Interviewer: The target is a phage head-tail adaptor from a marine sediment metagenome: MGISTRFLNRDVEVKRLTYSGTPKKGVFGVVATFKGYLRPLTEVQASANGFQFGQGFSLLADESADIKESDEITIEGKKYKVQGVANHDRGGLQHKRAILSLPEKQ

The starting antibody Fv, numbered sequentially along each chain, is: VH: EVQLVESGGGLVQPGGSLRLSCAASGFTISDYSIHWVRQAPGKGLEWVAEFDPDDDDTYYADSVKGRFTISADTSKNTAYLQMNSLRAEDTAVYYCARDVYRILPKGIVRALQYWGQGTLVTVSS VL: DIQMTQSPSSLSASVGDRVTITCRASQSIYYALAWYQQKPGKAPKLLIYSASTLQSGVPSRFSGSRSGTDFTLTISSLQPEDFATYYCQQTVSDSWTFGQGTKVEIK

Predicted complex (target, then binder):
């Protein structure tokens, strides 16, 4: 049902507004790429995050992944908004879990 | 060193309930995903459920969704499978297993690395 | 769901034989495949994960490989303790699936 690609390690491209230079100038562009594991949120998880079922995803990535709240990410040409990022630990190895939403219209 | 021991299996009538336990030793259960996998007599392996310690997330096979609940009690280092509305087709040996579940820069690695001995659940009249 | 199709369903072999078991995924799973060995009355034992990485303590006569959606478990020189049923498993989706198993019997 249009969700099979979320089951594989995927190339993730992150875009963000950054400021640099003198005077400061905003540039919206790619800031990072990394491998991520995309899972759809369950019905319970979606409800807890204020999404309808099928509208939210979790993205797992290594602790070094440069991903932050409000980033725009692209996975296989599809865009997502990062709603939040949390750090987690598994057997002494840290990783990131990001909550993603689909844009309102794409 | 790493051990998983299942208990709580037995004979139950259709529509009944059982709770299986998976006692872990040699590791802290809240650091790893724990799965239940079942095997009907003379049949292959079927994945049943996952407890993911990232925000205590749970996942279920369609065949058990709404009837089974996986949980964990960190203070007892034990995972559970609450099985309700049991059917004859739920008859199987139930194994618990610990997931490798390593998230690395090159990607995620998952596999059921350590397994318990299994506990038999028989659902019949 | 991703279907995992193993072949053969069973085979007979002698000690010292080279044994090959294949598993085909119904769609791309990249390298997210594990192999397990199960003896009668025992729990499955992890042999290989990520298609080709040997689990700790597994003899080097076991190896795994991938060609597209086709995966192969090879036992280079079958030993008496290798007579068992072998399962592949995709580890990419939220609804994990196993192959139906391959029974390796003594000839």
């Amino acid at each position: 049902m249009g969700i099979s690609t979320r089951f594989l390690n995927r190339d993730v491209e992150v875009k963000r507004l950054t400021y640099s230079g003198t005077p400061k100038k905003g540039v919206f562009g790619v800031v990072a790429t990394f491998k991520g594991y995309l899972r759809p949120l369950t019905e319970v998880q979606a409800s807890a995050n204020g999404f309808q079922f099928g509208q939210g995803f979790s993205l797992l990535a290594d602790e070094s992944a440069d991903i932050k709240e409000s980033d725009e990410i692209t996975i296989e040409g599809k865009k997502y908004k990062v709603q939040g990022v949390a750090n987690h630990d598994r057997g002494g190895l840290q990783h990131k879990r990001a909550i993603l939403s689909l844009p309102e219209k794409q | 060193e790493v051990q998983l021991v299942e208990s709580g299996g037995g004979l139950v009538q259709p529509g009944g309930s059982l709770r299986l336990s998976c006692a872990a030793s040699g590791f802290t259960i809240s650091d790893y995903s724990i799965h239940w996998v079942r095997q009907a007599p003379g049949k292959g392996l079927e994945w049943v459920a996952e407890f993911d310690p990232d925000d205590d997330d749970t996942y279920y096979a369609d065949s058990v969704k709404g009837r089974f609940t996986i949980s964990a009690d960190t203070s007892k280092n034990t995972a559970y499978l609450q099985m309700n509305s049991l059917r004859a087709e739920d008859t199987a040996v139930y194994y618990c297993a610990r997931d490798v579940y390593r998230i690395l820069p090159k990607g995620i690695v998952r596999a059921l690395q350590y397994w318990g001995q299994g506990t038999l659940v028989t659902v019949s009249s | 769901d991703i279907q995992m199709t193993q072949s053969p369903s069973s085979l007979s072999a002698s000690v010292g034989d080279r044994v090959t078991i294949t598993c085909r995924a119904s769609q791309s799973i990249y390298y997210a495949l594990a192999w397990y060995q199960q003896k009668p009355g025992k729990a499955p034992k992890l042999l290989i994960y990520s298609a080709s990485t040997l689990q700790s303590g597994v003899p080097s006569r076991f190896s795994g490989s991938r060609s597209g959606t086709d995966f192969t478990l090879t036992i280079s020189s079958l030993q008496p303790e290798d007579f068992a049923t072998y399962y592949c498993q995709q580890t990419v989706s939220d609804s994990w699936t196993f192959g139906q198993g391959t029974k390796v019997e003594i000839k």

All structures and binding effects here come from computation, not experiment.

How does a mutant with valines in place of heavy-chain Thr58 and Pro105 rank against the starting reference?

Designer: Below it in predicted binding. Thr58 grazes the target's Thr42, and Pro105 rests against its Asp62. The mutant has no reliable pose, and neither mutation can be singled out.

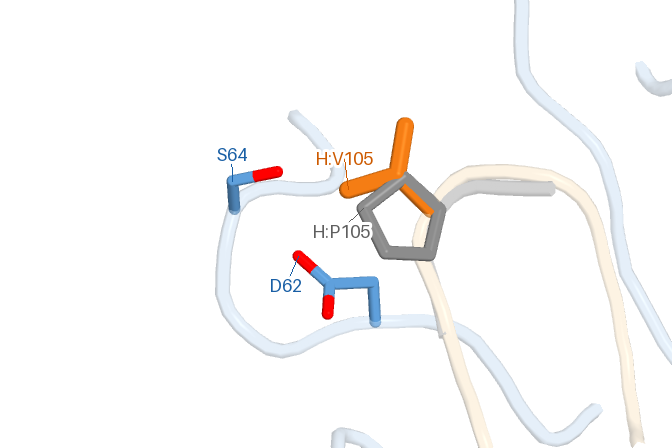
Valine in place of heavy-chain Pro105 near the target's Asp62 and Ser64, with the old side chain gray, the new orange and target residues blue. In every panel, a dashed line is a polar contact in that particular model; the text goes by what most predictions agree on, which may be fewer bonds.

Interviewer: Can lysine in place of heavy-chain Ser33 out-bind the reference?

Designer: No, it is predicted to fall short. Ser33 hydrogen-bonds to the target's Arg90. A long, positive lysine probably crowds or repels that arginine, and no convincing pose emerges.

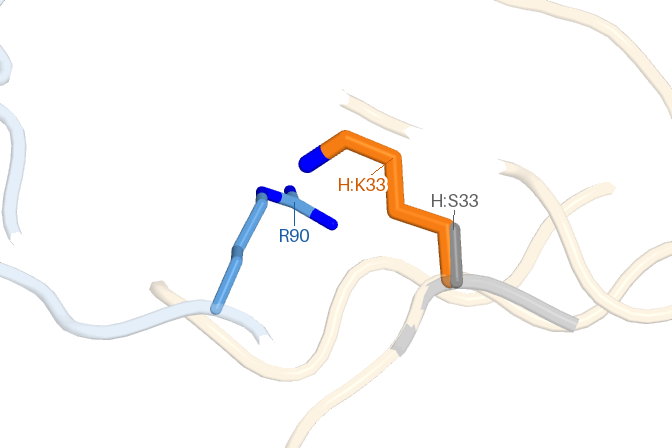
Lysine in place of heavy-chain Ser33, overlaid beside the target's Arg90.

Interviewer: What do aspartate in place of light-chain Val92 and asparagine in place of light-chain Asp94 do to affinity?

Designer: They raise predicted affinity, making this the reference. Val92 only packs against the target's Leu8, whereas Asp92 forms a backbone hydrogen bond with it and a salt bridge to its Arg10. Asp94 makes glancing contacts, while Asn94 hydrogen-bonds to the target's Thr5. These polar links may outweigh a few lost heavy-chain contacts.

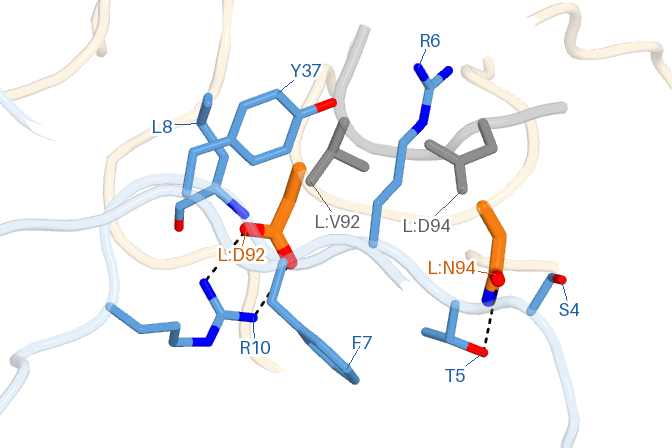
Aspartate and asparagine in place of light-chain Val92 and Asp94, near the target's Thr5, Leu8 and Arg10.

Interviewer: Could proline in place of heavy-chain Asp54, with valine in place of heavy-chain Ile108, cost some grip?

Designer: No, the modelled grip tightens, and both carry forward. Position 54 trades a salt bridge with the target's Arg39 for packing on its Arg90, which heavy-chain Asp55 now bridges. Val108 touches fewer residues than isoleucine but still packs on the target's Leu8 and Tyr37 and keeps the backbone hydrogen bond to its Asn9. Either mutation could drive the gain.

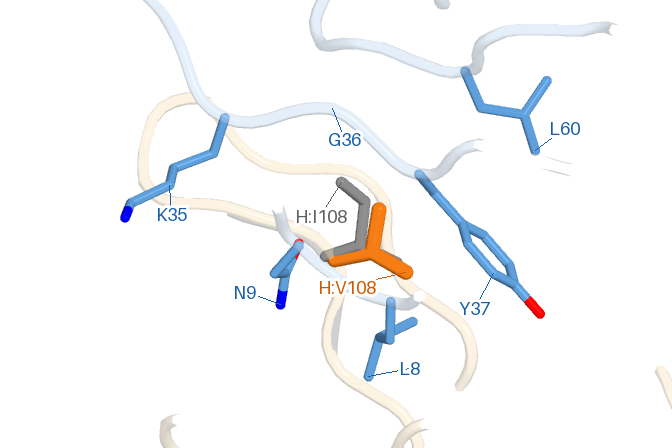
Valine in place of heavy-chain Ile108, near the target's Leu8, Asn9 and Tyr37.

Interviewer: By your estimate, does histidine in place of heavy-chain Ile103 strengthen, weaken or preserve binding?

Designer: Weakens it, by this estimate. Ile103, in CDR-H3, lies against the target's Leu60, Ala61 and His95. The mutant docks differently, with histidine against the target's Asn9, suggesting that the original patch prefers a nonpolar side chain.

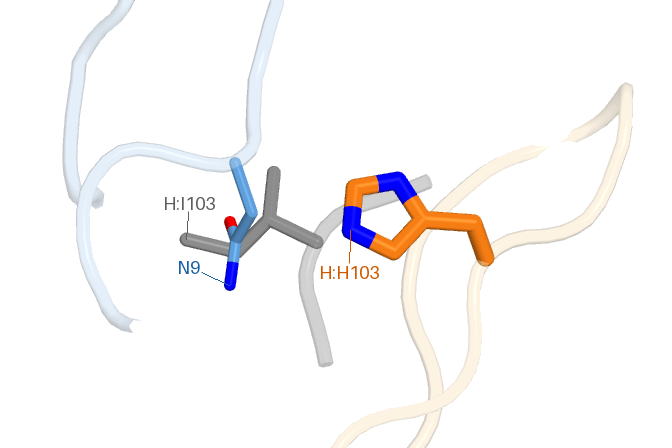
Histidine in place of heavy-chain Ile103 near the target's Asn9, with the old binder overlaid.

Interviewer: Where does lysine in place of heavy-chain Asp52, with proline in place of light-chain Thr91, rank?

Designer: Far below the reference in predicted binding. Asp52 pairs with the target's Arg90, while Thr91 only brushes its Leu8. No dependable pose remains. Reversing a charge beside arginine is a plausible cause, though proline could also distort its loop.

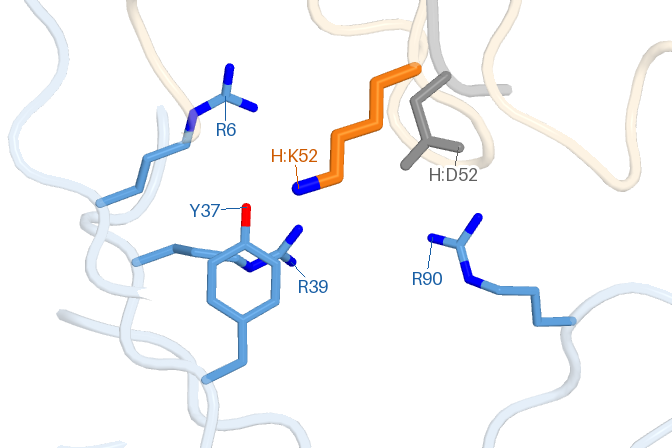
Lysine in place of heavy-chain Asp52, overlaid near the target's Arg39 and Arg90.

Interviewer: Can tyrosine in place of heavy-chain Val108, with phenylalanine in place of light-chain Ser95, beat the reference?

Designer: No, it is predicted to fall far short. Val108 sits against the target's Leu8 and Tyr37, while Ser95 has no lasting contact. The mutant finds no credible pose, perhaps because one or both rings are too bulky.

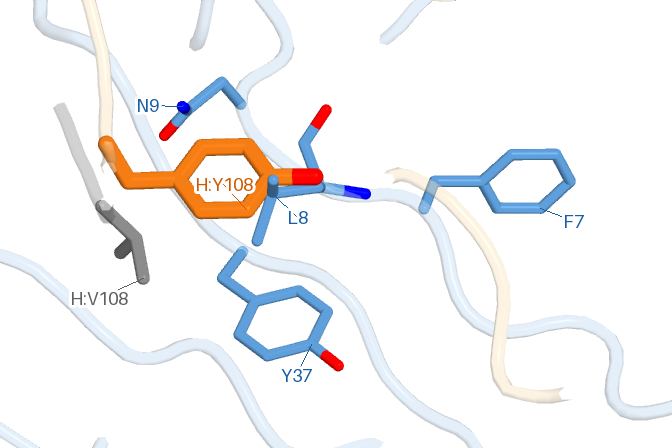
Tyrosine in place of heavy-chain Val108, overlaid near the target's Leu8, Asn9 and Tyr37.

Interviewer: How does proline in place of light-chain Asn94 affect affinity?

Designer: Predicted affinity rises, and this becomes the reference. Asn94, in CDR-L3, leans on the target's Ile3 in the previous reference, whereas proline packs against its Phe7. Proline's compact ring probably suits that aromatic face and may stiffen the loop. Heavy-chain contacts also rearrange, with Asp52 regaining a salt bridge to the target's Arg39.

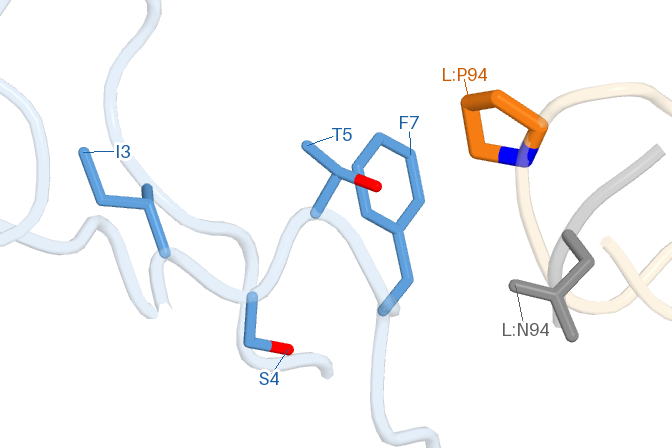
Proline in place of light-chain Asn94, near the target's Ile3 and Phe7.

Interviewer: Could leucine in place of heavy-chain Tyr101, with isoleucine in place of heavy-chain Val108, loosen the grip?

Designer: Yes, the modelled grip loosens greatly. Tyr101 packs on the target's Tyr37, Leu60 and Arg90 and hydrogen-bonds to its Arg39; leucine keeps only the Arg90 contact. Ile108 retains valine's contacts and appears in earlier references, so losing tyrosine's ring and hydroxyl is the likelier cause.

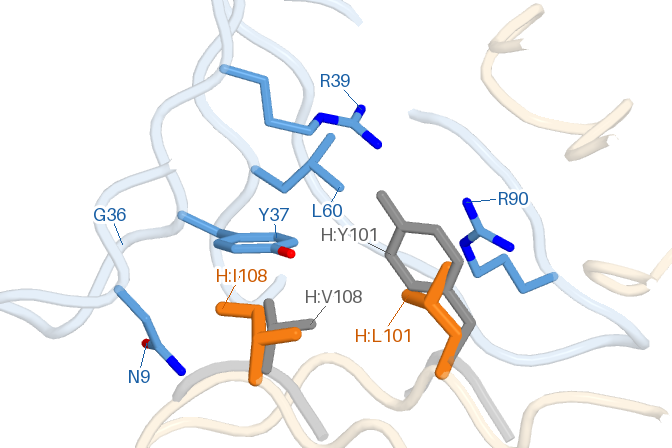
Leucine and isoleucine in place of heavy-chain Tyr101 and Val108, near the target's Tyr37, Arg39, Leu60 and Arg90.

Interviewer: What is your estimate for tryptophan in place of heavy-chain Asp52, with valine in place of light-chain Asp92?

Designer: Much weaker predicted binding. Asp52 bridges the target's Arg39 and Arg90, and Asp92 now pairs with its Arg6. Both charges disappear, and the pose becomes uncertain. The starting design docks with Val92, which casts more suspicion on the tryptophan.

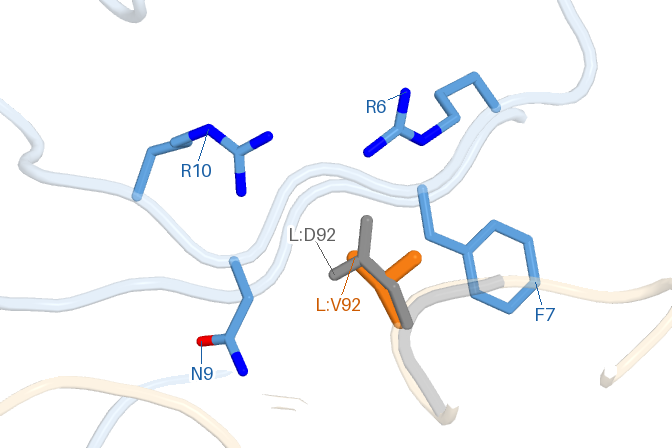
Valine in place of light-chain Asp92, overlaid near the target's Arg6 and Arg10.

Interviewer: How does tyrosine in place of heavy-chain Pro105 rank?

Designer: Far below the reference, in the prediction. Proline packs on the target's Asp62, but tyrosine finds no stable partner, and some light-chain contacts with the target's Arg6 vanish too. Proline may be holding CDR-H3 in shape.

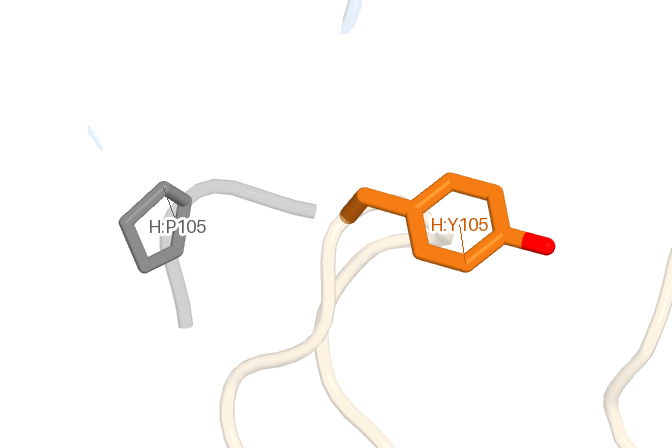
Tyrosine in place of heavy-chain Pro105, with the old binder overlaid and no target residue close enough to draw.

Interviewer: Can glutamine in place of heavy-chain Gly107 out-bind the reference?

Designer: No, it is expected to fall far short. Gly107 skims the target's Asn9 and Lys35. Glutamine makes no persistent contact, the pose shifts, and heavy-chain Asp55 loses its bridge to the target's Arg90. The loop may need glycine's small size or backbone freedom.

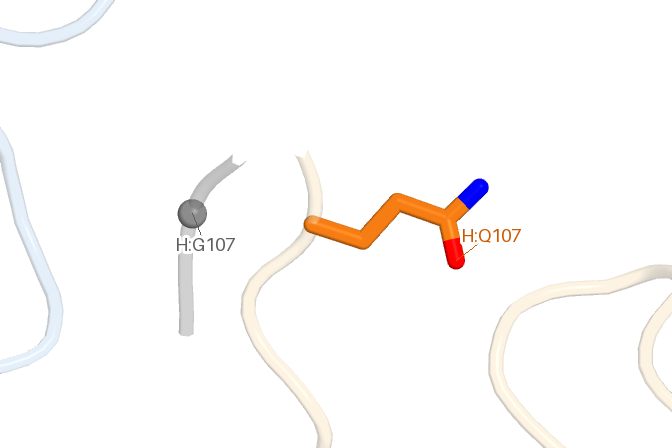
Glutamine in place of heavy-chain Gly107, with the old binder overlaid and no target residue within drawing range.

Interviewer: What does leucine in place of light-chain Pro94 do to affinity?

Designer: It lowers predicted affinity. Leucine packs on the target's Arg6 instead of its Phe7. Heavy-chain Asp52 and Asp55 lose salt bridges, despite new contacts with the target's His88. Proline's shape seems to matter more than hydrophobicity alone.

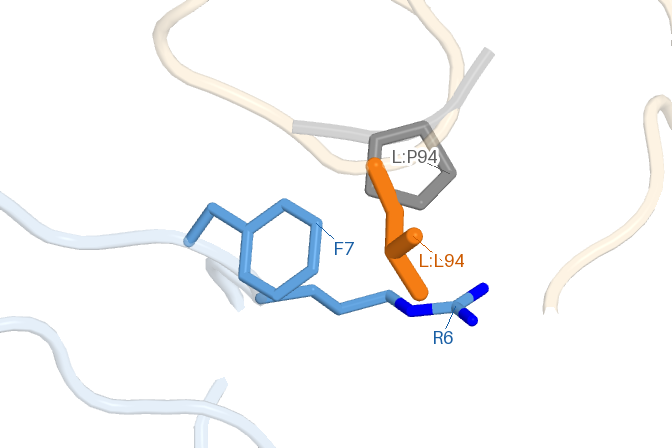
Leucine in place of light-chain Pro94, near the target's Arg6 and Phe7.

Interviewer: Could glutamine in place of heavy-chain Pro105, with valine in place of light-chain Trp96, cost some grip?

Designer: Yes, the computed grip loosens sharply. Glutamine still touches the target's Asp62, but valine loses tryptophan's packing on its Phe7, probably for lack of reach. Heavy-chain Asp55 also gives up salt bridges. Either mutation could be responsible.

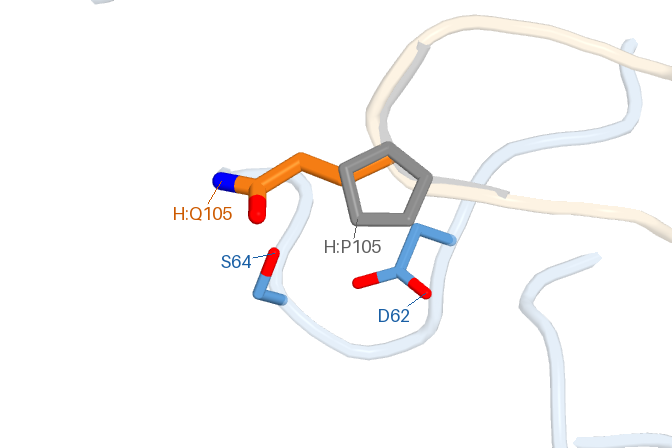
Glutamine in place of heavy-chain Pro105, near the target's Asp62 and Ser64.

Interviewer: Does tyrosine in place of heavy-chain Pro54, with leucine in place of light-chain Thr91, strengthen, weaken or preserve binding?

Designer: Weakens it, by this estimate. Tyrosine extends proline's packing on the target's Arg90 to its Leu60 and His95, while position 91 stays marginal. However, heavy-chain Asp31 loses its backbone hydrogen bond to the target's Gly91, and heavy-chain Asp55 its bridge to Arg90. The extra packing apparently fails to compensate.

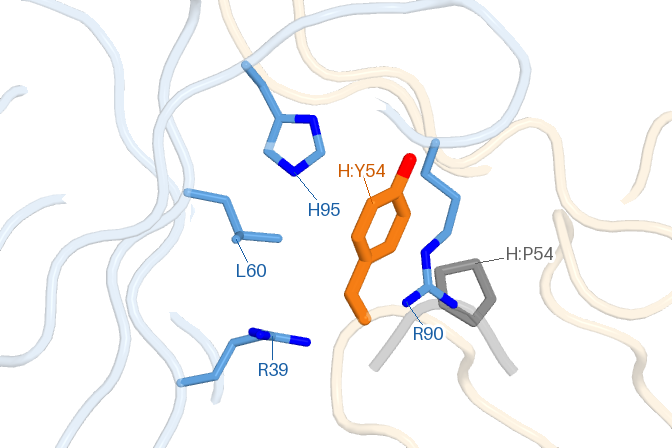
Tyrosine in place of heavy-chain Pro54 near the target's Leu60, Arg90 and His95, with the old binder overlaid.

Interviewer: Which design comes out best?

Designer: The one with heavy-chain Pro54 and Val108 and light-chain Asp92 and Pro94, predicted to bind far better than the start: VH: EVQLVESGGGLVQPGGSLRLSCAASGFTISDYSIHWVRQAPGKGLEWVAEFDPPDDDTYYADSVKGRFTISADTSKNTAYLQMNSLRAEDTAVYYCARDVYRILPKGVVRALQYWGQGTLVTVSS VL: DIQMTQSPSSLSASVGDRVTITCRASQSIYYALAWYQQKPGKAPKLLIYSASTLQSGVPSRFSGSRSGTDFTLTISSLQPEDFATYYCQQTDSPSWTFGQGTKVEIK

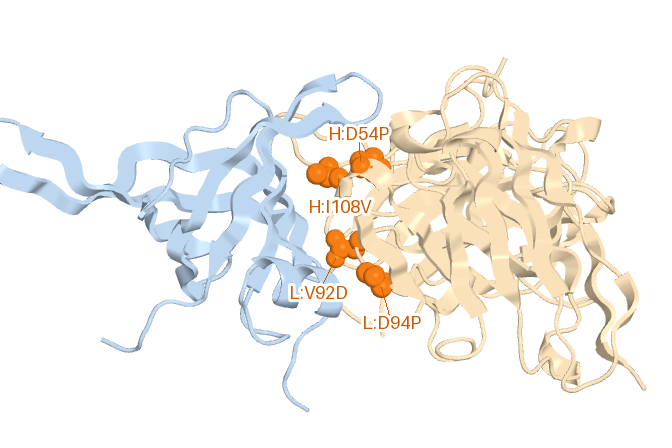
The final complex, with the target pale blue, the binder pale orange and mutated side chains as orange spheres.

Interviewer: What does this target want from a binder?

Designer: The predictions favor acids facing its arginines: heavy-chain Asp52, Asp55 and Asp57 around the target's Arg39, Arg90 and Arg97, and light-chain Asp92 at its Arg6. They favor heavy-chain Tyr101 and nonpolar Ile103 over the target's Leu60, a modest aliphatic residue at heavy-chain 108 against its Tyr37, and light-chain Pro94 and Trp96 against its Phe7. Heavy-chain Pro54, Pro105 and Gly107 are worth keeping, probably for loop shape. The predictions disfavor positive charge near the target's Arg90 and bulky replacements in these closely fitted loops.